# Helical Recognition of a Bleomycin Resistance Protein

Target, the bleomycin resistance protein from Flavobacteriaceae: MKITKQFLQVHPVLAVKDVTAAIGFYVHNLGFTLAFADDTKEPRYAGVRRDSVEIHLQWHDASEWQYGIDRPMLRFVIADTEALFNEYKTKGVFHEDTQLRETAWHTKEFAFYDLDRNGLTFYEDL

Starting binder, a 66-residue minibinder: SFFAYVDALSNKIEDELDDEEPQSSSYYAQLARFARNALEDLKDFPERADQYNRLQALVDRLEAAQ

In silico complex, binder last:
């Protein structure tokens, strides 16, 4: 059988006001690494990766933000949410309401926002 | 690099504060938390006092804007 997987990955694209700042946030606070950038000095599009997860960061001009940019709420499937929660707890990235909680649909999860208010949820099925 | 991130973060915060459209108090508080975390890491690099002082001043502006 020569059947191969057709769907290999998906790379969500997040809107950001400053790609350099966004790269720094994901790399230095959230443990991602830079996968690529379209320019080394003033990137407008870049990818950051942690383990098998890659997300892309796309510059949007300030004028676009006044008309409302749709921001996805990303849901990261995590092997050990308690360990990740404790890792991020020391990075000053949590919203004041961020807590590790069990949901009615049987996940353990926590969430916060990045520099540009993109939503990041990290969860584990129980 | 971390120092490039500090400058980019400072530029972003300054742009948000200088914008004619003010942001919510909760967003300014969030930016201040990110900045304070970076300031803590900068303490290990006293040769970067200019970057530290700039970002600290921006934190003060963020707190005043809340």
């Amino acid at each position: 059988m020569k059947i191969t997987k057709q769907f290999l990955q998906v790379h969500p694209v997040l809107a950001v006001k400053d790609v350099t700042a966004a790269i720094g946030f994901y790399v230095h606070n959230l443990g991602f690494t830079l996968a690529f950038a379209d320019d080394t000095k003033e990137p407008r599009y870049a990818g950051v990766r942690r383990d098998s997860v890659e997300i892309h960061l796309q510059w949007h001009d300030a004028s676009e933000w006044q008309y409302g940019i749709d921001r996805p709420m990303l849901r990261f499937v995590i092997a050990d949410t308690e360990a990740l929660f404790n890792e991020y707890k020391t990075k000053g990235v949590f919203h004041e309401d961020t807590q590790l909680r069990e949901t009615a649909w049987h996940t353990k999860e926590f969430a916060f926002y990045d520099l540009d208010r993109n939503g990041l949820t990290f969860y584990e099925d129980l | 690099s971390f120092f490039a991130y500090v400058d980019a973060l400072s530029n972003k915060i300054e742009d948000e504060l200088d914008d004619e459209e003010p942001q919510s108090s909760s967003y300014y508080a969030q930016l201040a938390r990110f900045a304070r975390n970076a300031l803590e890491d900068l303490k290990d690099f006293p040769e970067r006092a200019d970057q530290y002082n700039r970002l600290q001043a921006l934190v003060d502006r963020l707190e005043a804007a809340q």

The target site combines a helical face (Ala21, Gly24, Phe25, His28, Asn29) with a stretch from Thr90 to Glu96 and another from Tyr113 to Arg117. The binder's first helix lays Tyr5 against the helical face, while its second presents Tyr27, Gln30, Arg33, Phe34 and Asn37. All structures here are computed models, and all outcomes are predictions drawn from them.

Each variant is made from, and compared with, the reference: the best design so far.

## 1. Y5F, A8L, F34K

Predicted affinity after these mutations stands far below that of the reference, and no reliable pose emerges. Binder Tyr5 loses the hydroxyl that can hydrogen-bond to target Asn29, while lysine puts a charge where Phe34 met the target's nonpolar Phe25, Val93 and Leu115. Either could be costly.

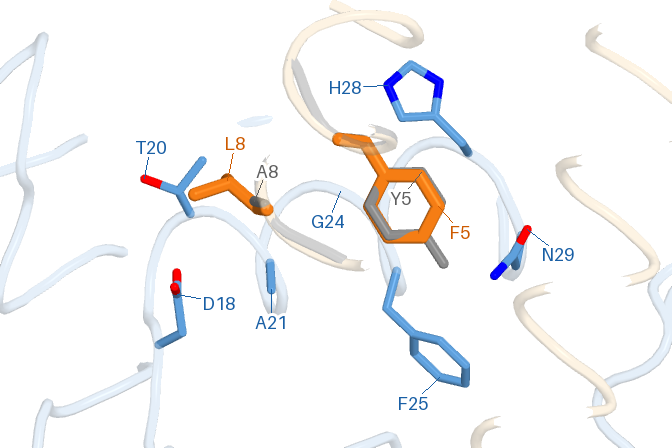
Y5F and A8L overlaid on the reference pose near target Ala21, Phe25 and Asn29, with old side chains gray, new ones orange and target residues blue. Each close-up shows one of several predicted models, with close polar atoms joined by dashes; only those that persist from model to model count as bonds in the text.

## 2. E16Q, Q30N, F34V

These mutations seem to diminish predicted affinity sharply, leaving the binding mode uncertain. Neutralizing binder Glu16 removes its salt bridge to target Lys17. The shorter Asn30 may not reach the backbone of target Tyr113, and valine offers less nonpolar surface than phenylalanine.

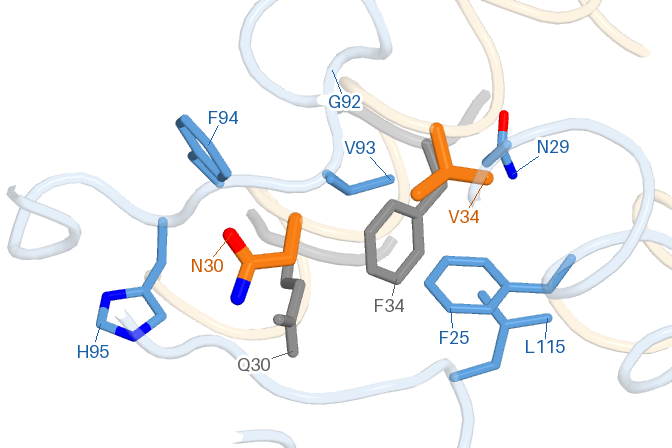
F34V and Q30N near target Phe25, Val93 and Leu115.

## 3. F2H, E16Q, Y27L

The change seems to hurt predicted binding badly, and the binder cannot be placed with confidence. Its Phe2 rested on target His28, and its Tyr27 hydrogen-bonded to the backbone of target Leu115. A leucine side chain cannot make that bond, and the Glu16 charge is again absent.

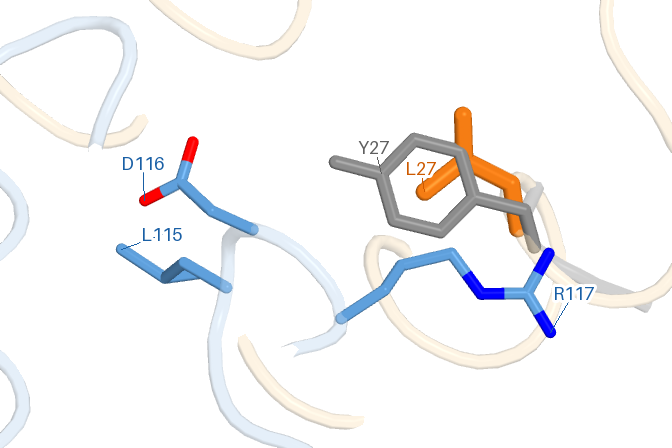
Y27L overlaid on the reference pose beside target Leu115, Asp116 and Arg117.

## 4. F2N, Y27K, Q30K

This variant is dropped, being predicted to bind far worse, with no dependable pose. Lysines replace two binder residues that bonded to the target backbone at Leu115 and Tyr113. Their combined charge near target Arg117 may be unwelcome, though binder position 2 also loses its ring.

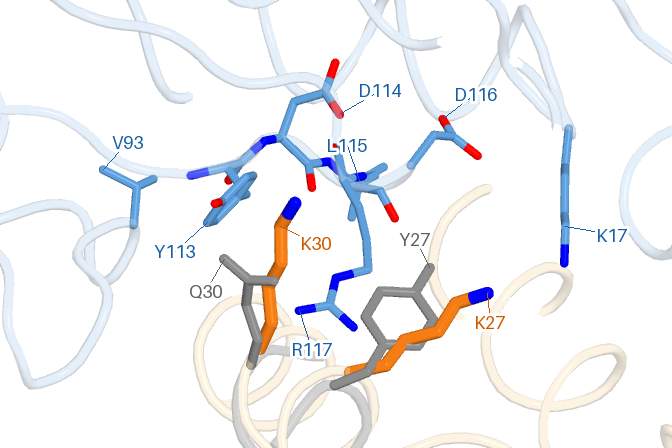
Q30K and Y27K overlaid on the reference pose near target Tyr113, Leu115 and Arg117.

## 5. F2M, L9F, F34S

The binder is now expected to bind much less readily, and its placement is unresolved. Its Leu9 and Phe34 both lay against target Leu115. Enlarging one and reducing the other to a small polar group plausibly spoils their shared fit.

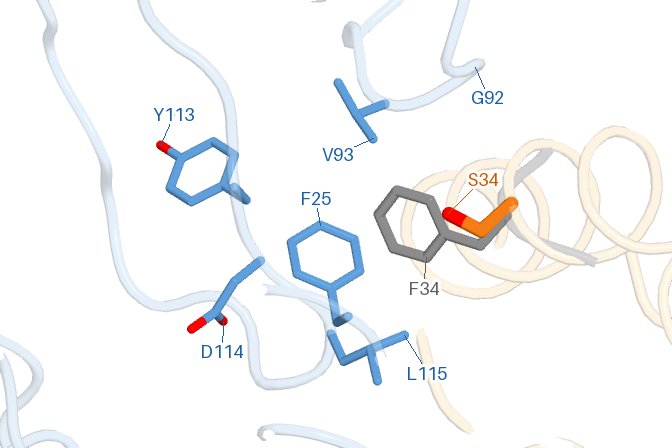
F34S overlaid on the reference pose near target Phe25, Val93 and Leu115.

## 6. F2N, L9Y, K12D

Computed affinity falls far below that of the reference, without a convincing pose. Binder Lys12 formed a salt bridge with target Asp116, which aspartate would tend to repel. Tyrosine may also be too bulky for the place binder Leu9 occupied beside target Leu115.

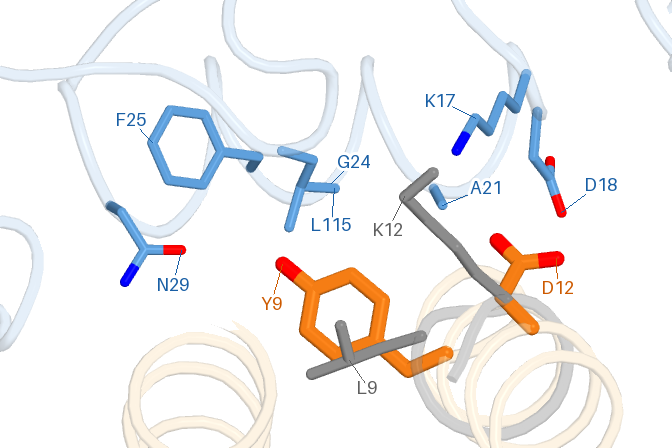
L9Y and K12D near target Lys17, Ala21 and Leu115.

## 7. Y27R, F34I, R36K

These mutations seem to enhance predicted affinity, and all three enter the reference. Binder Arg27 preserves the hydrogen bond to the target's Leu115 backbone, despite the nearby like charge of target Arg117. Ile34 retains nonpolar contact with target Phe25 and Leu115 but gives up Val93 and Asp114. Position 36 has no lasting target contact in either form.

Elsewhere, binder Arg33 settles against target Gly92, while the Glu16 salt bridge and a backbone hydrogen bond from binder Phe2 disappear. The second helix may sit better, but no single mutation can be credited.

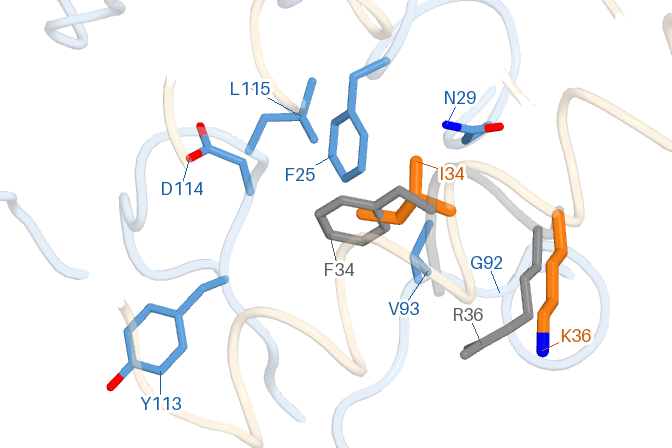
F34I and R36K, with target Phe25, Gly92 and Leu115.

## 8. Q23Y, S26R, I34T

The change seems to hurt greatly in the prediction. Binder Arg26 gains salt bridges to target Glu96 and Asp97, and Thr34 bonds to the backbone of target Gly92. However, position 34 leaves target Leu115, and binder residues 23 and 37 lose hydrogen bonds to target Arg117 and Asn29, respectively. The new polar contacts apparently cannot compensate.

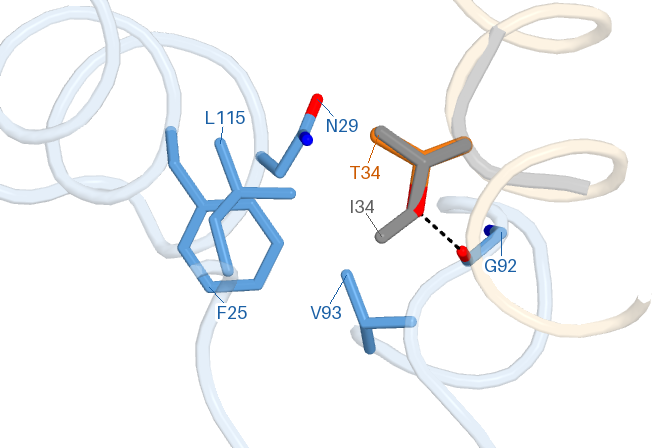
I34T near target Phe25, Gly92 and Leu115.

## 9. Y5L, A8E, R27V

This variant is set aside, with much weaker predicted binding and no trustworthy pose. Binder Tyr5 spanned the target helix from Ala21 to Asn29, which leucine is unlikely to match. Glutamate brings charge to the close contact with target Thr20 and Ala21, and valine lacks the hydrogen-bonding group of binder Arg27.

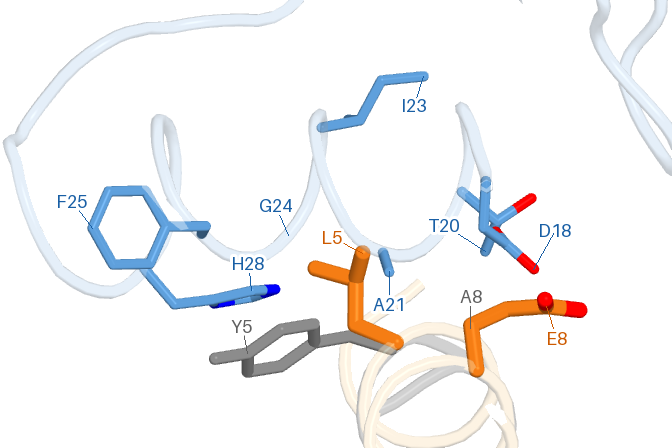
Y5L and A8E overlaid on the reference pose near target Thr20, Ala21 and Phe25.

## 10. F2R, A8W, R33H

The binder is now predicted to engage far less readily, in no well-defined orientation. Tryptophan probably crowds the space that binder Ala8 filled against target Thr20 and Ala21. Histidine may also fall short of the target's Phe94 backbone and Glu96, both reached by binder Arg33.

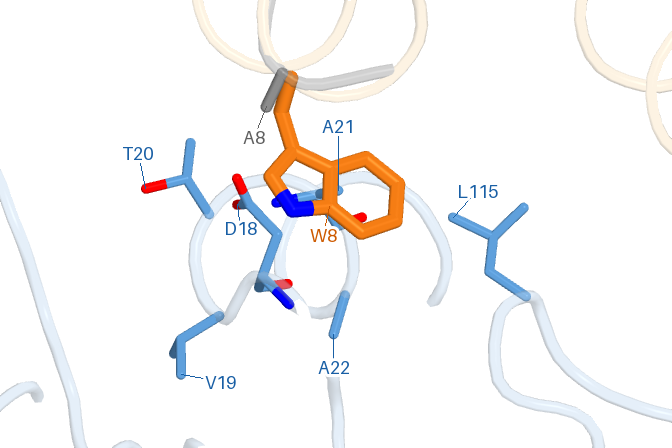
A8W overlaid on the reference pose beside target Thr20 and Ala21.

## 11. A8L, R33L, I34V

Modelled affinity stands well below that of the reference, and the pose is uncertain. Binder position 8 grows again, position 33 loses its polar tip, and position 34 offers one carbon fewer to target Phe25 and Leu115. The separate costs are unknown.

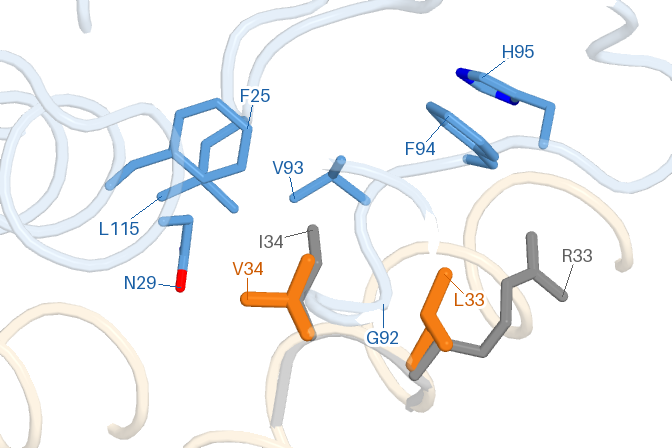
I34V and R33L overlaid on the reference pose near target Phe25, Phe94 and Leu115.

## 12. A4V, L9Q, Q23L

These mutations seem to reduce predicted affinity severely, with no secure placement. Glutamine puts a polar group where binder Leu9 met target Leu115, while leucine cannot reproduce the hydrogen bond from binder Gln23 to target Arg117. Binder Ala4 only grazed target Thr20.

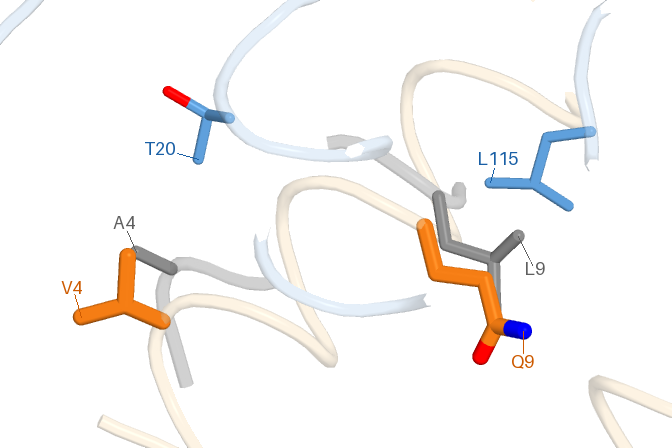
L9Q and A4V near target Thr20 and Leu115.

## 13. K12L, E21I, D41T

The change seems to help predicted binding, and all three mutations are carried forward. Binder Leu12 gives up the salt bridge to target Asp116 and the contact with Leu115, merely brushing Ala21. Positions 21 and 41 make no sustained target contact before or after.

Binder Gln30 and Asn37, however, gain hydrogen bonds to the target backbone at Asp114 and Thr90, respectively. The benefit may be indirect, since the mutated residues' own contacts do not explain it.

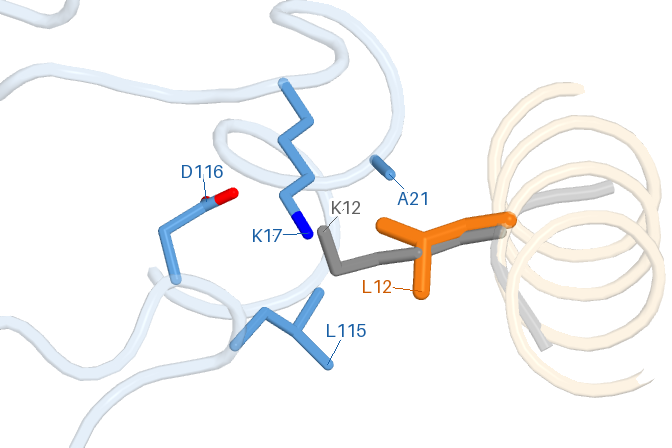
K12L near target Ala21, Leu115 and Asp116.

## 14. S1T, F2L, N37L

This variant is discarded, being expected to bind far worse. Binder Leu37 still lies against target Lys91 but cannot make asparagine's hydrogen bonds to Asn29 and the Thr90 backbone. Binder Leu2 only skims target His28, and binder Gln30 loses its bond to target Asp114. Similar size evidently need not mean similar recognition.

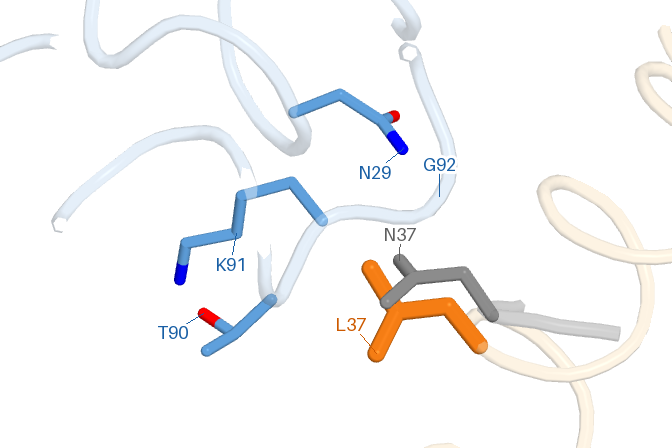
N37L beside target Asn29, Thr90 and Lys91.

## 15. F2M, L12Y, R33K

The binder is predicted to bind about as before, so the reference stays. Its Met2 maintains contact with target His28, and Lys33 reproduces arginine's interactions with target Gly92 and Phe94. Binder Tyr12 adds contact with target Lys17, Leu115 and Asp116, hydrogen-bonding to the latter two, yet the richer interface brings no clear gain.

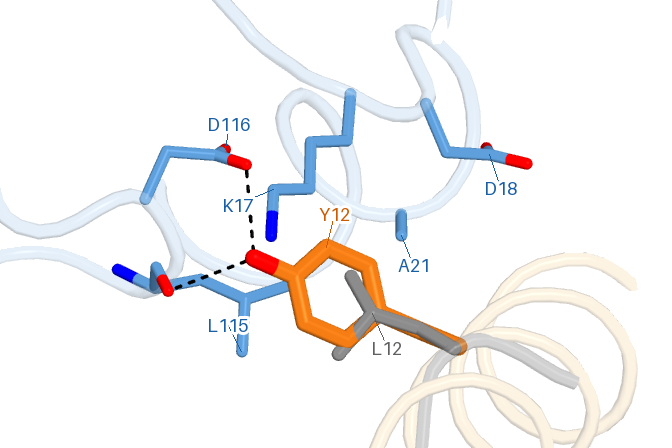
L12Y near target Lys17, Leu115 and Asp116.

## 16. A4G, L9I, L31A

Predicted affinity lies far below that of the reference. Binder Ile9 only grazes target Leu115, and Ala31 loses even leucine's light touch there. Binder Leu12 gains contact with target Asp18, but the looser fit around Leu115 may matter more. Glycine could also destabilize the binder's first helix.

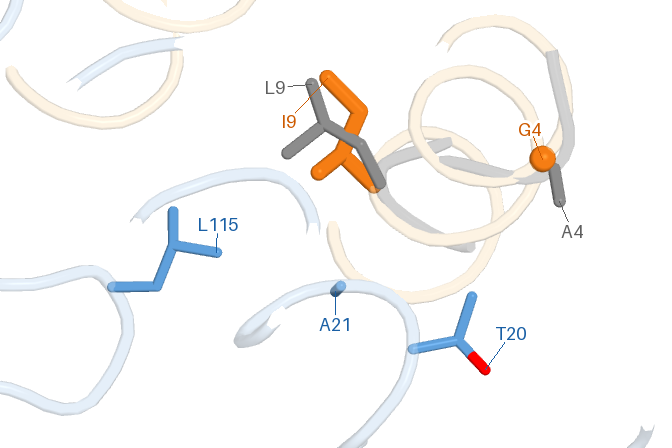
L9I and A4G near target Thr20, Ala21 and Leu115.

## 17. A8L, L31F, R33K

These mutations seem to weaken predicted affinity greatly, and no reliable pose is found. Because R33K was tolerated in variant 15, suspicion falls on the added bulk at binder position 8, facing target Thr20 and Ala21, or position 31, near target Leu115.

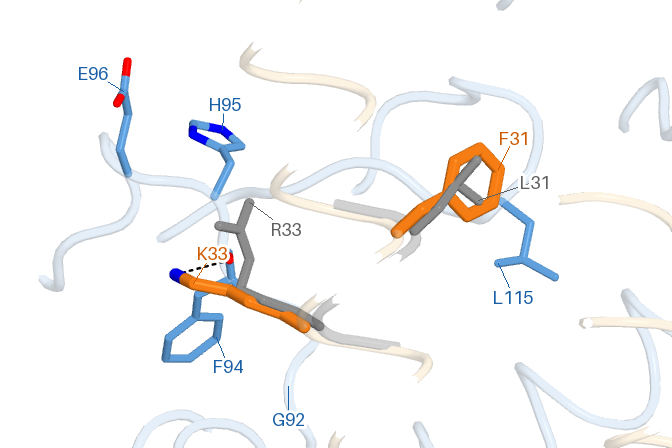
R33K and L31F near target Gly92, Phe94 and Leu115.

## 18. L9V, Q30E, R33S

The change seems to hurt predicted binding. Binder Glu30 gains a salt bridge to target Arg117 but gives up contact with His95 and backbone bonds to Tyr113 and Asp114. Unlike glutamine, its charged side chain cannot donate hydrogen bonds. Binder Ser33 bonds to target Gly92 instead of Phe94, while binder Val9 retains contact with target Leu115.

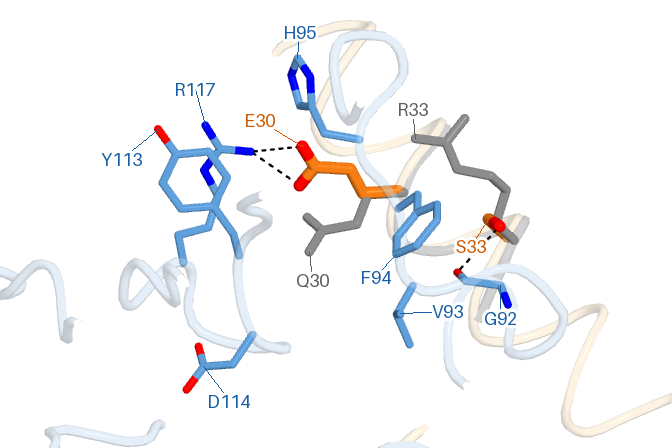
Q30E and R33S near target Gly92, Tyr113, Asp114 and Arg117.

## 19. R33A, I34S, N37S

This variant is dropped, with much poorer predicted binding. Binder Ala33 loses the bond to target Phe94, and Ser34 trades contact with target Phe25 and Leu115 for bonds to Gly92. Binder Ser37 hardly reaches target Asn29 and Lys91. These small side chains probably leave the site underfilled.

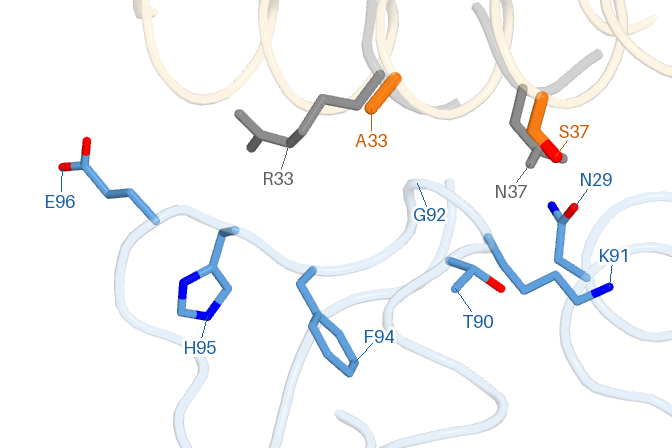
N37S and R33A near target Asn29, Lys91 and Phe94.

## What the target asks of a binder

The best design is variant 13, carrying K12L, E21I, Y27R, F34I, R36K and D41T. It has a confidently modelled interface and is predicted to bind far better than the starting design.

Final binder: SFFAYVDALSNLIEDELDDEIPQSSSRYAQLARIAKNALETLKDFPERADQYNRLQALVDRLEAAQ

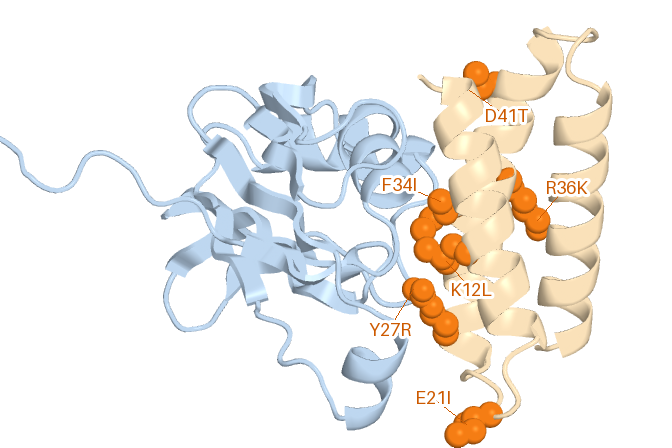
The final complex, with the target pale blue, the binder pale orange and the side chains that differ from the start as orange spheres.

Because mutations always came in groups, the preferences at single positions are inferences. On the binder's first helix, the predictions favor Tyr5 across the target's helical face, a small Ala8 against Thr20 and Ala21, and Leu9 against Leu115. Phenylalanine or methionine at position 2 can cover target His28.

On the second helix, they favor a substantial nonpolar residue at position 34, isoleucine in the best design, against target Phe25 and Leu115. Around it belong hydrogen-bonding side chains with enough reach: Arg27 for the target backbone at Leu115, Gln30 for Tyr113 and Asp114, arginine or lysine at 33 for Phe94, and Asn37 for Asn29 and Thr90.

The predictions disfavor bulk at binder position 8, small or polar residues at 34, and loss of the amides at 30 and 37. Added salt bridges do not appear to make up for lost nonpolar fit or lost hydrogen bonds to the target backbone.